# Mutations in a minibinder directed at DNA polymerase III subunit chi

The starting design was a helical minibinder of 63 residues that rested its third and fourth helices, and the loop between them, against the chi subunit of DNA polymerase III from Pseudomonadota.

Target sequence: MDVKFYYNAPDRLRAACAITAKAVAQGRKIVVFAPDHGAAQQYDMLLWAAQPLSFVPHVMATSPLVDRTPVVMAQALSNLPHDDVLINLADDLPTGYERFKLLVEIVSGDDTGRDAARQRWRFYKEHQHVVQAYDLAKDRARTPS

Starting design: GKEEIVEKVAKELSPKVASRLRRLAKEGKIKEQYAKKLLAGYEQGLLSDEKVEQILRFIEAEQ

This is the structural model for those sequences.
Amino acid sequence: MDVKFYYNAPDRLRAACAITAKAVAQGRKIVVFAPDHGAAQQYDMLLWAAQPLSFVPHVMATSPLVDRTPVVMAQALSNLPHDDVLINLADDLPTGYERFKLLVEIVSGDDTGRDAARQRWRFYKEHQHVVQAYDLAKDRARTPS
Amino acid sequence: GKEEIVEKVAKELSPKVASRLRRLAKEGKIKEQYAKKLLAGYEQGLLSDEKVEQILRFIEAEQ
């Protein structure tokens, strides 16, 4: 399976929203692993308000609308119909991630998030997943060539 | 147009929230594409009066 790390994110949740919106525009279905209720609530608001040009239908995993909604926010990965894209908003390994085709990790630029993410990076590499990394800080400082 | 779409959304809202939506739309802070997003959200059962008020307050605070 494929794992993508987006690191040096200035705002982890806004980066997650942008990645989600792009994936939905490509016709993909997304599970967002957000066991922290505060992060889930902020992600929800950012999808409605901070992605003004993108309609990103999304519900909690407890919603009766799960089967027809492209984005599902979940506190556990069991018993969900979506099996395509997983976005991890926790600092822990998202148990059950192996059934998805793509796992997205987003790492803020601070030390706390980086340390936890390095442990998950090592784990995915040791389990022979295809791991790619994208430095979001280079987008802010990058000179076009 | 935008005015028709905004009014469709406003009819689902309490007078206070509807007034805020109409004002922000008149000020150009709610574009036609965003009004369509709100309408689609209502049609799919994803929005409520309280949720729309939270969204509008967030938009107002960011601008």

All structures and outcomes here were computed rather than measured, and real binding may differ.

The binder's third helix lay along the target loop containing Phe55, where binder Lys37 hydrogen-bonded to the backbone. The fourth helix covered target Met45, Leu46, Trp48 and Ala49, flanked by salt bridges from binder Lys51 and Glu62 to target Asp44 and Arg14, respectively. Each candidate was made from the working design, the best found up to that point, and its mutations were carried forward only if they improved on it.

## K11E

The first mutation reversed the charge of Lys11, a residue in the binder's first helix with no lasting target contact. Predicted binding was essentially unchanged. Glutamate also stayed clear of the target, which probably explained why the charge mattered so little.

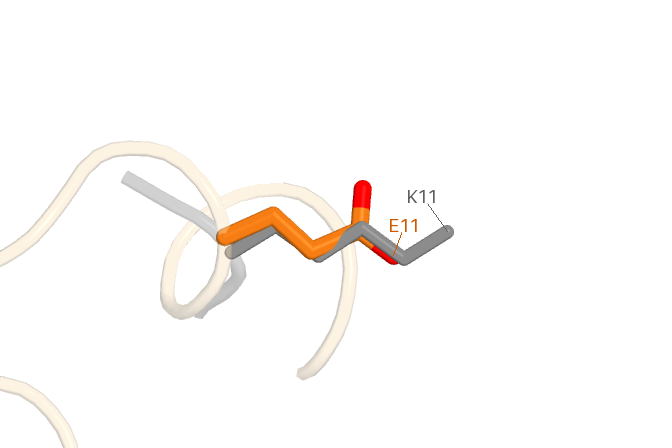
K11E, with the old side chain gray and the new one orange; target residues, blue in close-ups, are too distant to appear here. Here and below, any dashes link polar atoms that lie close in one sampled model; the text counts only contacts that most of the models share.

## I55G

Ile55, in the binder's fourth helix, lay against target Met45 and Trp48. Its replacement with glycine was predicted to destabilize the complex severely. The candidate could not be placed reliably on the target, plausibly because glycine both removes hydrophobic packing and makes a helix less stable.

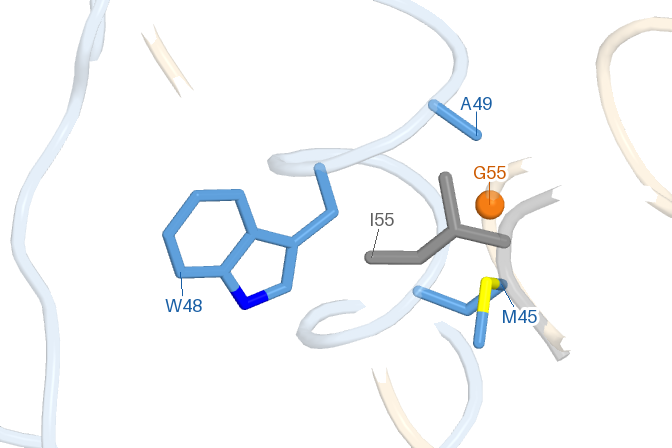
I55G superimposed on the earlier pose, with target Met45, Trp48 and Ala49.

## L47A

In the binder's connecting loop, Leu47 leaned on target Trp48 and was shortened to alanine. The modelled interface deteriorated, and no dependable binding geometry emerged. A methyl group was probably too small to cover the indole ring as leucine had.

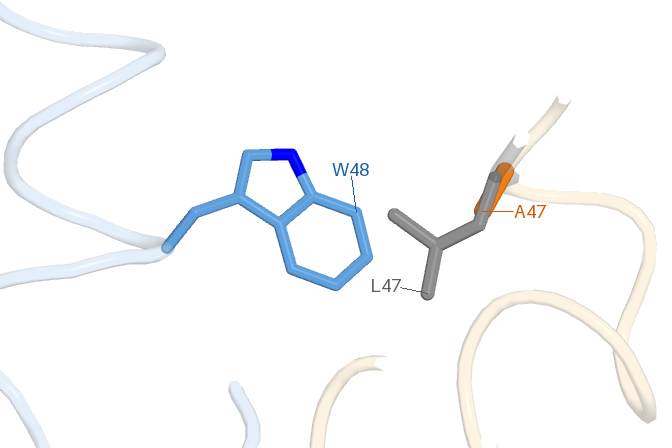
L47A beside target Trp48.

## L47F

The next candidate put phenylalanine in place of the same leucine beside target Trp48. This was predicted to impair binding and left the binder's position uncertain. Together with the alanine result, it suggested that size and shape mattered here as well as hydrophobicity.

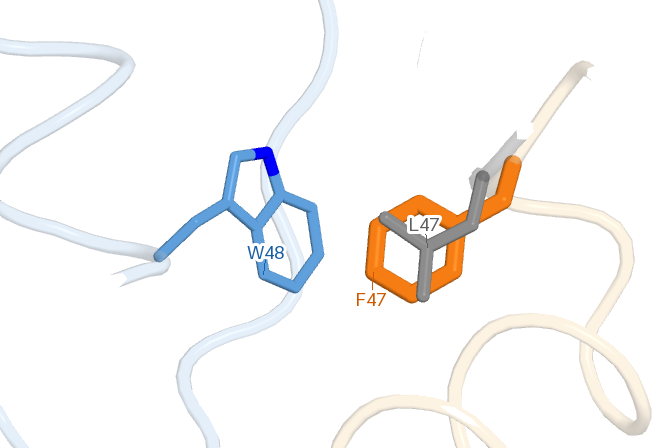
L47F beside target Trp48.

## L46F and E62V

Binder Leu46, a loop residue nestled against target Trp48, Phe55 and Pro57, became phenylalanine, while Glu62, the partner of target Arg14, became valine. The pair was predicted to diminish binding, and gave no trustworthy arrangement. Valine cannot form a salt bridge, but that loss could not be separated from the effect of the new ring.

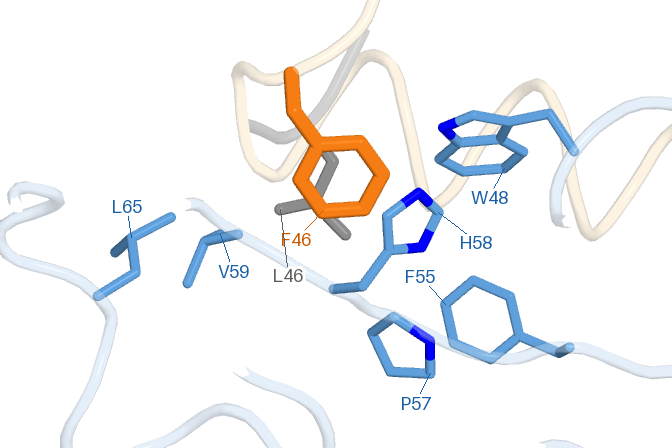
L46F among target Trp48, Phe55, Pro57, His58, Val59 and Leu65.

## Q54I

Isoleucine replaced Gln54, which only grazed target Met45 from the binder's fourth helix. The mutation was predicted to destabilize the complex. No reliable contacts were available to explain this, although a β-branched, nonpolar residue may have suited this helical position less well than glutamine.

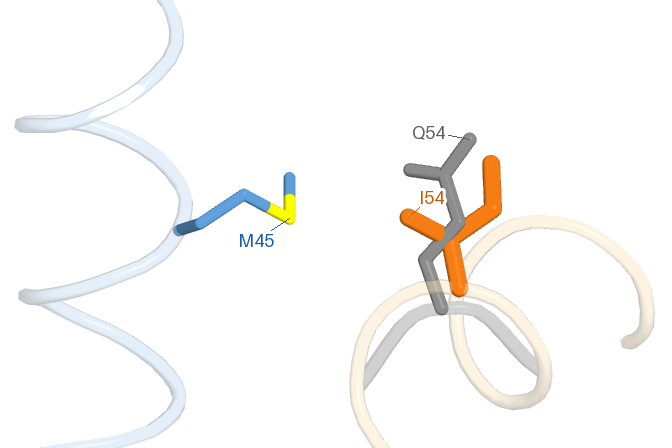
Q54I near target Met45.

## L46A

Binder Leu46 was trimmed to alanine, removing most of the side chain that met target Trp48, Phe55 and Pro57. Predicted binding diminished, and the docking became ill defined. The loop probably needed a longer side chain to reach this nonpolar patch.

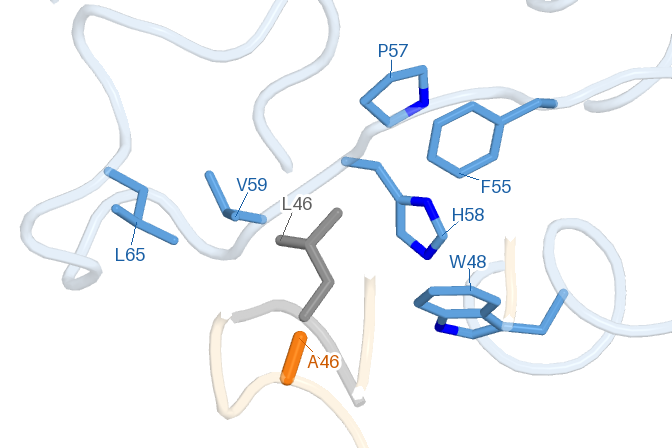
L46A among target Trp48, Phe55, Pro57, His58, Val59 and Leu65.

## G41L and Q54L

Leucine was introduced both at Gly41, in the binder's third helix and in marginal contact with target Trp48 and Phe55, and at Gln54, near target Met45. The modelled interface deteriorated sharply, with no credible placement of the binder. Crowding at the former glycine was one possible cause, but neither mutation was tested alone.

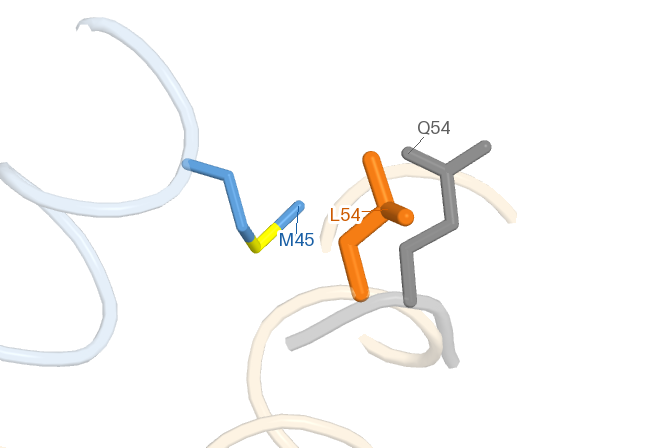
Q54L superimposed on the earlier pose, with target Met45.

## E32P

Glu32, which had no consistent target partner, became proline in the binder's third helix. Binding was predicted to stay much the same. Proline made no lasting contact either, and was probably tolerated because the start of a helix does not need the backbone amide hydrogen that it lacks.

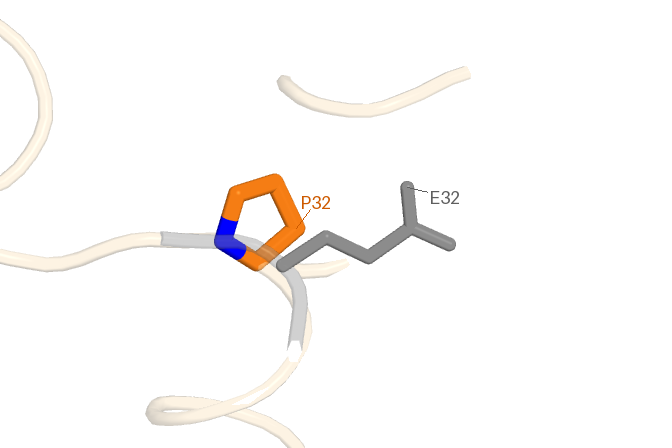
E32P, with no target residue near enough to draw.

## L46Y

Tyrosine was substituted for binder Leu46, the loop residue facing target Trp48, Phe55 and Pro57. The mutation was predicted to improve binding, and this candidate became the working design. Tyr46 gave up target Phe55 but kept Trp48 and Pro57, reached Val59, Leu65 and Thr69, and hydrogen-bonded to Thr69. Its ring seemed to span more of the nonpolar patch while bringing a hydroxyl to a polar partner. Phenylalanine lacks that hydroxyl, although its pairing with E62V prevented a clean comparison.

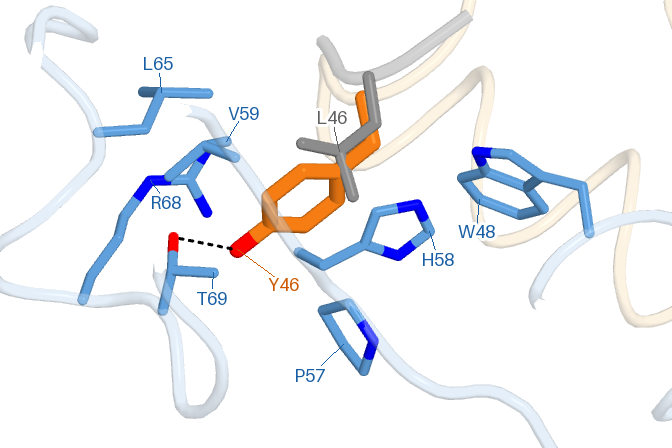
L46Y among target Trp48, Pro57, His58, Val59, Leu65, Arg68 and Thr69.

## K51N

Lys51, in the binder's fourth helix, formed a salt bridge with target Asp44. Changing it to asparagine was predicted to impair binding. The shorter, neutral side chain found no stable partner, pointing to the lost charge pair as the likely cause.

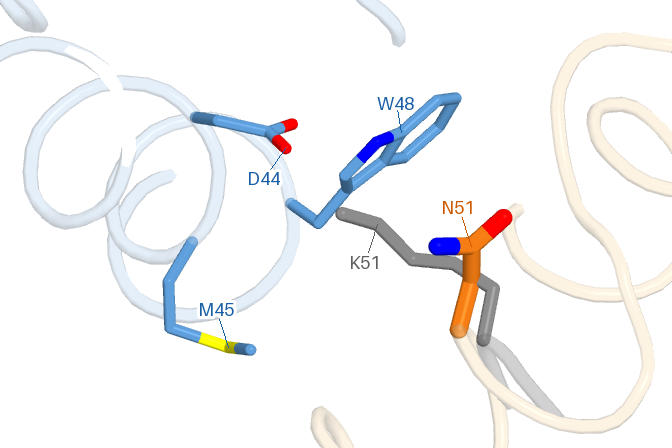
K51N near target Asp44, Met45 and Trp48.

## K51V

Valine then replaced the same lysine opposite target Asp44. Predicted binding fell steeply, and the binder had no well-defined position. Like asparagine, valine could not pair with the carboxylate, and a nonpolar group beside that charge may have added to the penalty.

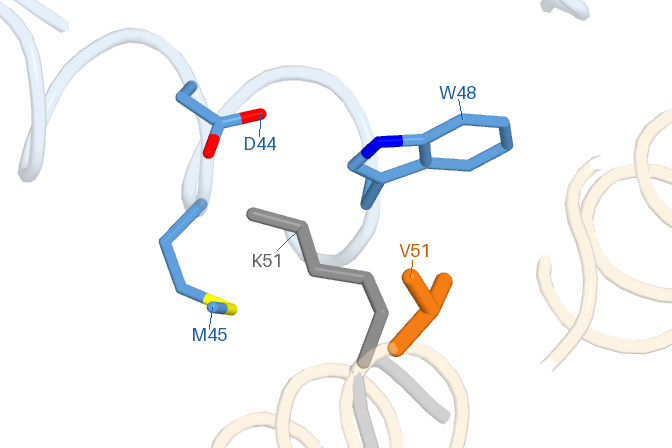
K51V superimposed on the earlier pose, with target Asp44, Met45 and Trp48.

## Y34F

Tyr34, in the binder's third helix, hydrogen-bonded to the backbone of target Trp48 and lay against Trp48, Ala49 and Pro52. Removing its hydroxyl was predicted to stabilize the complex, so Y34F joined L46Y in the working design. Phe34 only brushed target Trp48 and Ala49, and binder Lys37 lost its packing against target Ser54. These contacts did not explain the gain.

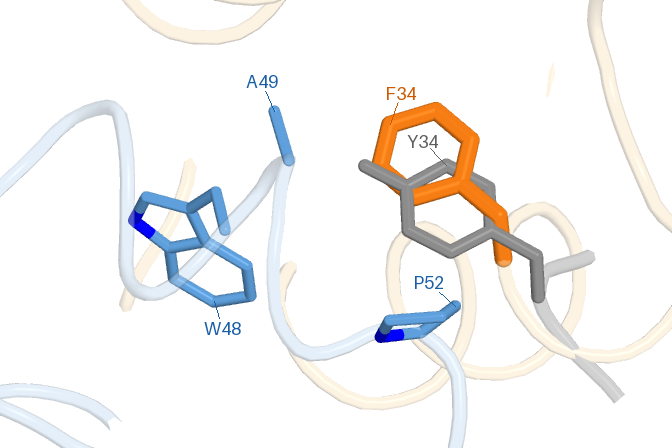
Y34F near target Trp48, Ala49 and Pro52.

## L47D

Aspartate took the place of binder Leu47 against target Trp48. The result was a much poorer modelled interface. Asp47 scarcely reached the tryptophan, binder Tyr46 lost its packing there, and binder Lys37 lost hydrogen bonds to the backbone of target Leu47 and Ser54. New packing of binder Phe34 and Leu38 against Trp48, and of Lys37 against Ser54, did not compensate. A carboxylate was probably ill suited to this hydrophobic surface.

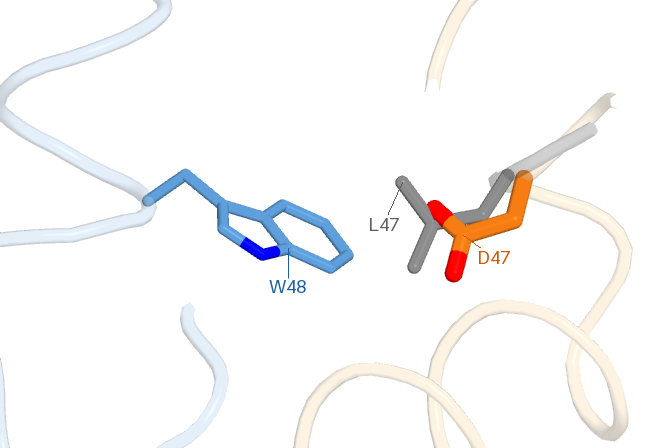
L47D beside target Trp48.

## Q44M

Gln44, which met target Phe55 from the end of the binder's third helix, became methionine. The modelled interface was about as good as before, and the mutation was not kept. Met44 still touched Phe55, suggesting that either side chain could supply this packing, and a main-chain hydrogen bond to target Arg68 brought no evident benefit.

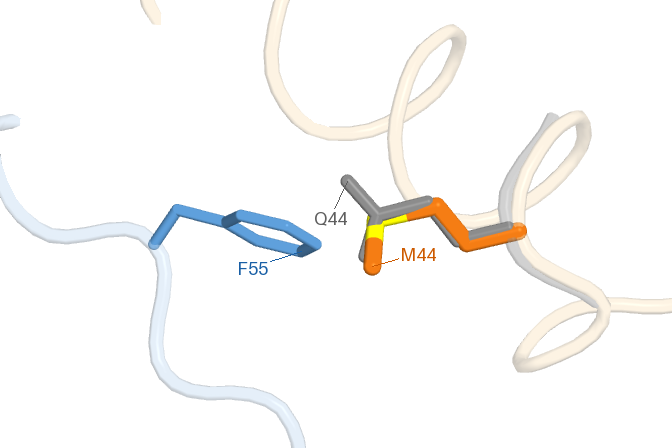
Q44M beside target Phe55.

## F34H and L47V

Binder Phe34, loosely touching target Trp48 and Ala49, became histidine, and binder Leu47, against Trp48, became valine. Together they were predicted to boost binding greatly, and both entered the working design.

His34 lay against target Ala49 and Gln51 and hydrogen-bonded to the Ala49 backbone, while Val47 preserved the Trp48 contact. Binder Gln33 gained a hydrogen bond to the backbone of target Pro52, binder Lys37 exchanged its backbone partners Gln51 and Ser54 for Ala50 and Leu53, and binder Tyr46 lost its packing against Trp48. A smaller polar ring and a compact aliphatic group may have let the binder settle better against the target loop, but neither mutation could be credited alone.

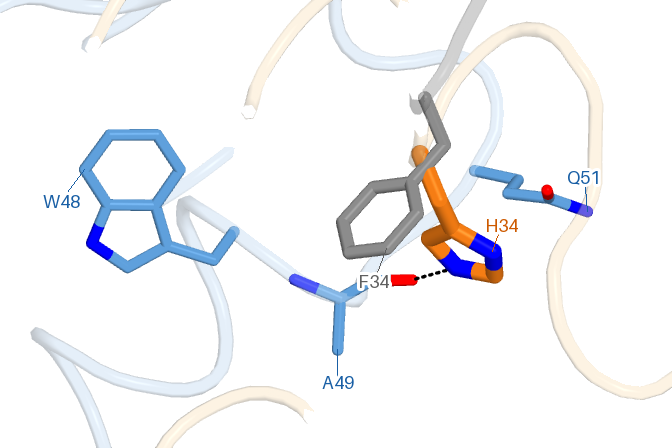
F34H near target Trp48, Ala49 and Gln51.

## F58W

Phe58, in the binder's fourth helix, covered target Gln42, Met45, Leu46 and Ala49. Enlarging it to tryptophan was predicted to diminish binding. Trp58 kept all but Gln42, and binder His34 lost its contact with target Gln51, suggesting that the bulkier ring disturbed the neighbouring fit.

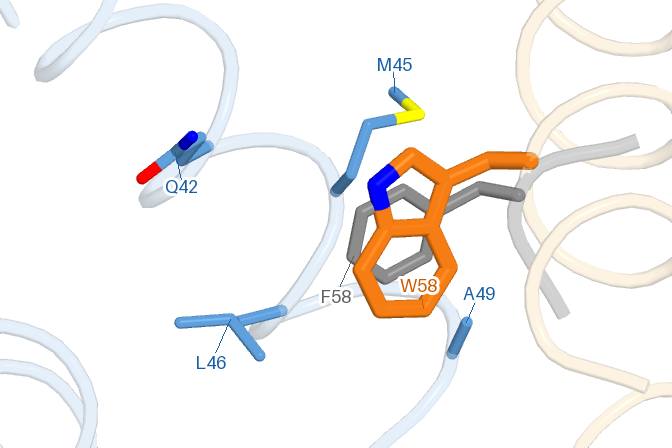
F58W against target Gln42, Met45, Leu46 and Ala49.

## G45M

Methionine replaced Gly45, a binder loop residue that lightly touched target Leu65. The complex was predicted to be strongly destabilized, and its geometry was unresolved. The turn out of the third helix may have required a backbone conformation that favors glycine.

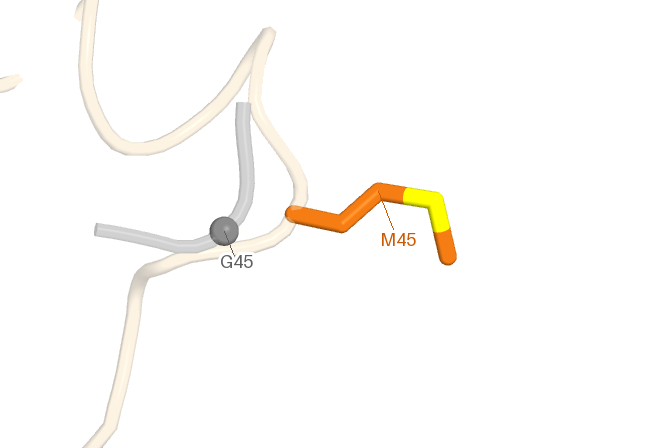
G45M superimposed on the earlier pose, with no target residue near enough to draw.

## K37R

Binder Lys37 hydrogen-bonded to the target backbone at Leu47, Trp48, Ala50 and Leu53, and ran alongside Trp48, Leu53, Ser54 and Phe55. Substituting arginine made little difference to predicted binding, so lysine stayed. Arg37 retained the packing but lost the Leu53 hydrogen bond, and binder Gln33 lost its bond to target Pro52. Either long, positive side chain appeared able to serve this cluster of carbonyls.

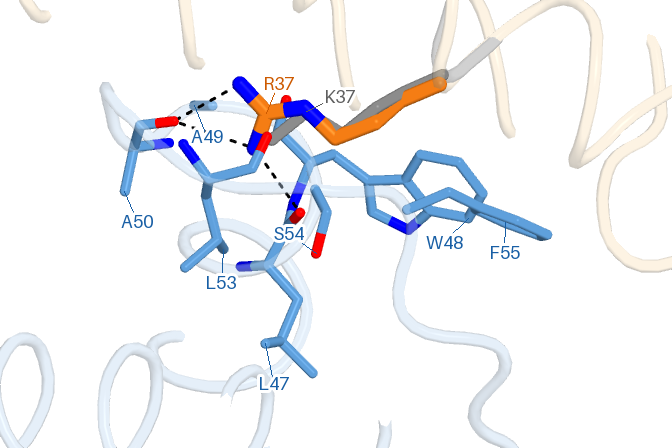
K37R among target Leu47, Trp48, Ala49, Ala50, Leu53, Ser54 and Phe55.

## The resulting design

The best design carried Y34H, L46Y and L47V relative to the start. It was predicted to bind far better than the starting design, and its interface was modelled with confidence.

Final design: GKEEIVEKVAKELSPKVASRLRRLAKEGKIKEQHAKKLLAGYEQGYVSDEKVEQILRFIEAEQ

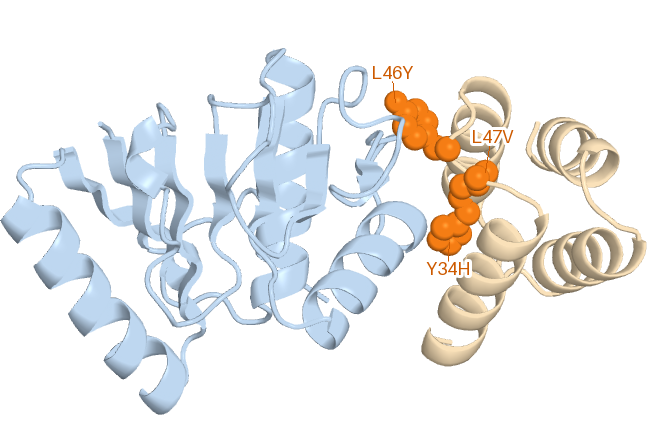
The final complex, with the target pale blue, the binder pale orange and the side chains that differ from the start as orange spheres.

## What the predictions favored

The predictions favored hydrophobic cover for the target helix around Met45 and Trp48. On the binder, this meant isoleucine at 55, phenylalanine rather than tryptophan at 58, and a medium-sized aliphatic residue at 47. Tyrosine at 46 extended the interface toward target Val59, Leu65 and Thr69.

Polar contacts bordered this surface. Lysine or arginine at binder position 37 engaged the target backbone, supported by Gln33 and His34, although histidine was tested only together with Val47. Lysine at 51 was favored opposite target Asp44. The salt bridge from binder Glu62 to target Arg14 persisted, but its contribution was never isolated.

The models disfavored alanine, phenylalanine or aspartate at binder position 47, truncation at 46 or 55, neutral replacements at 51, isoleucine at 54 and methionine in place of Gly45. Bulk at Gly41 remained suspect, while the mutations at 11 and 32, which lacked lasting target contacts, offered no predicted gain.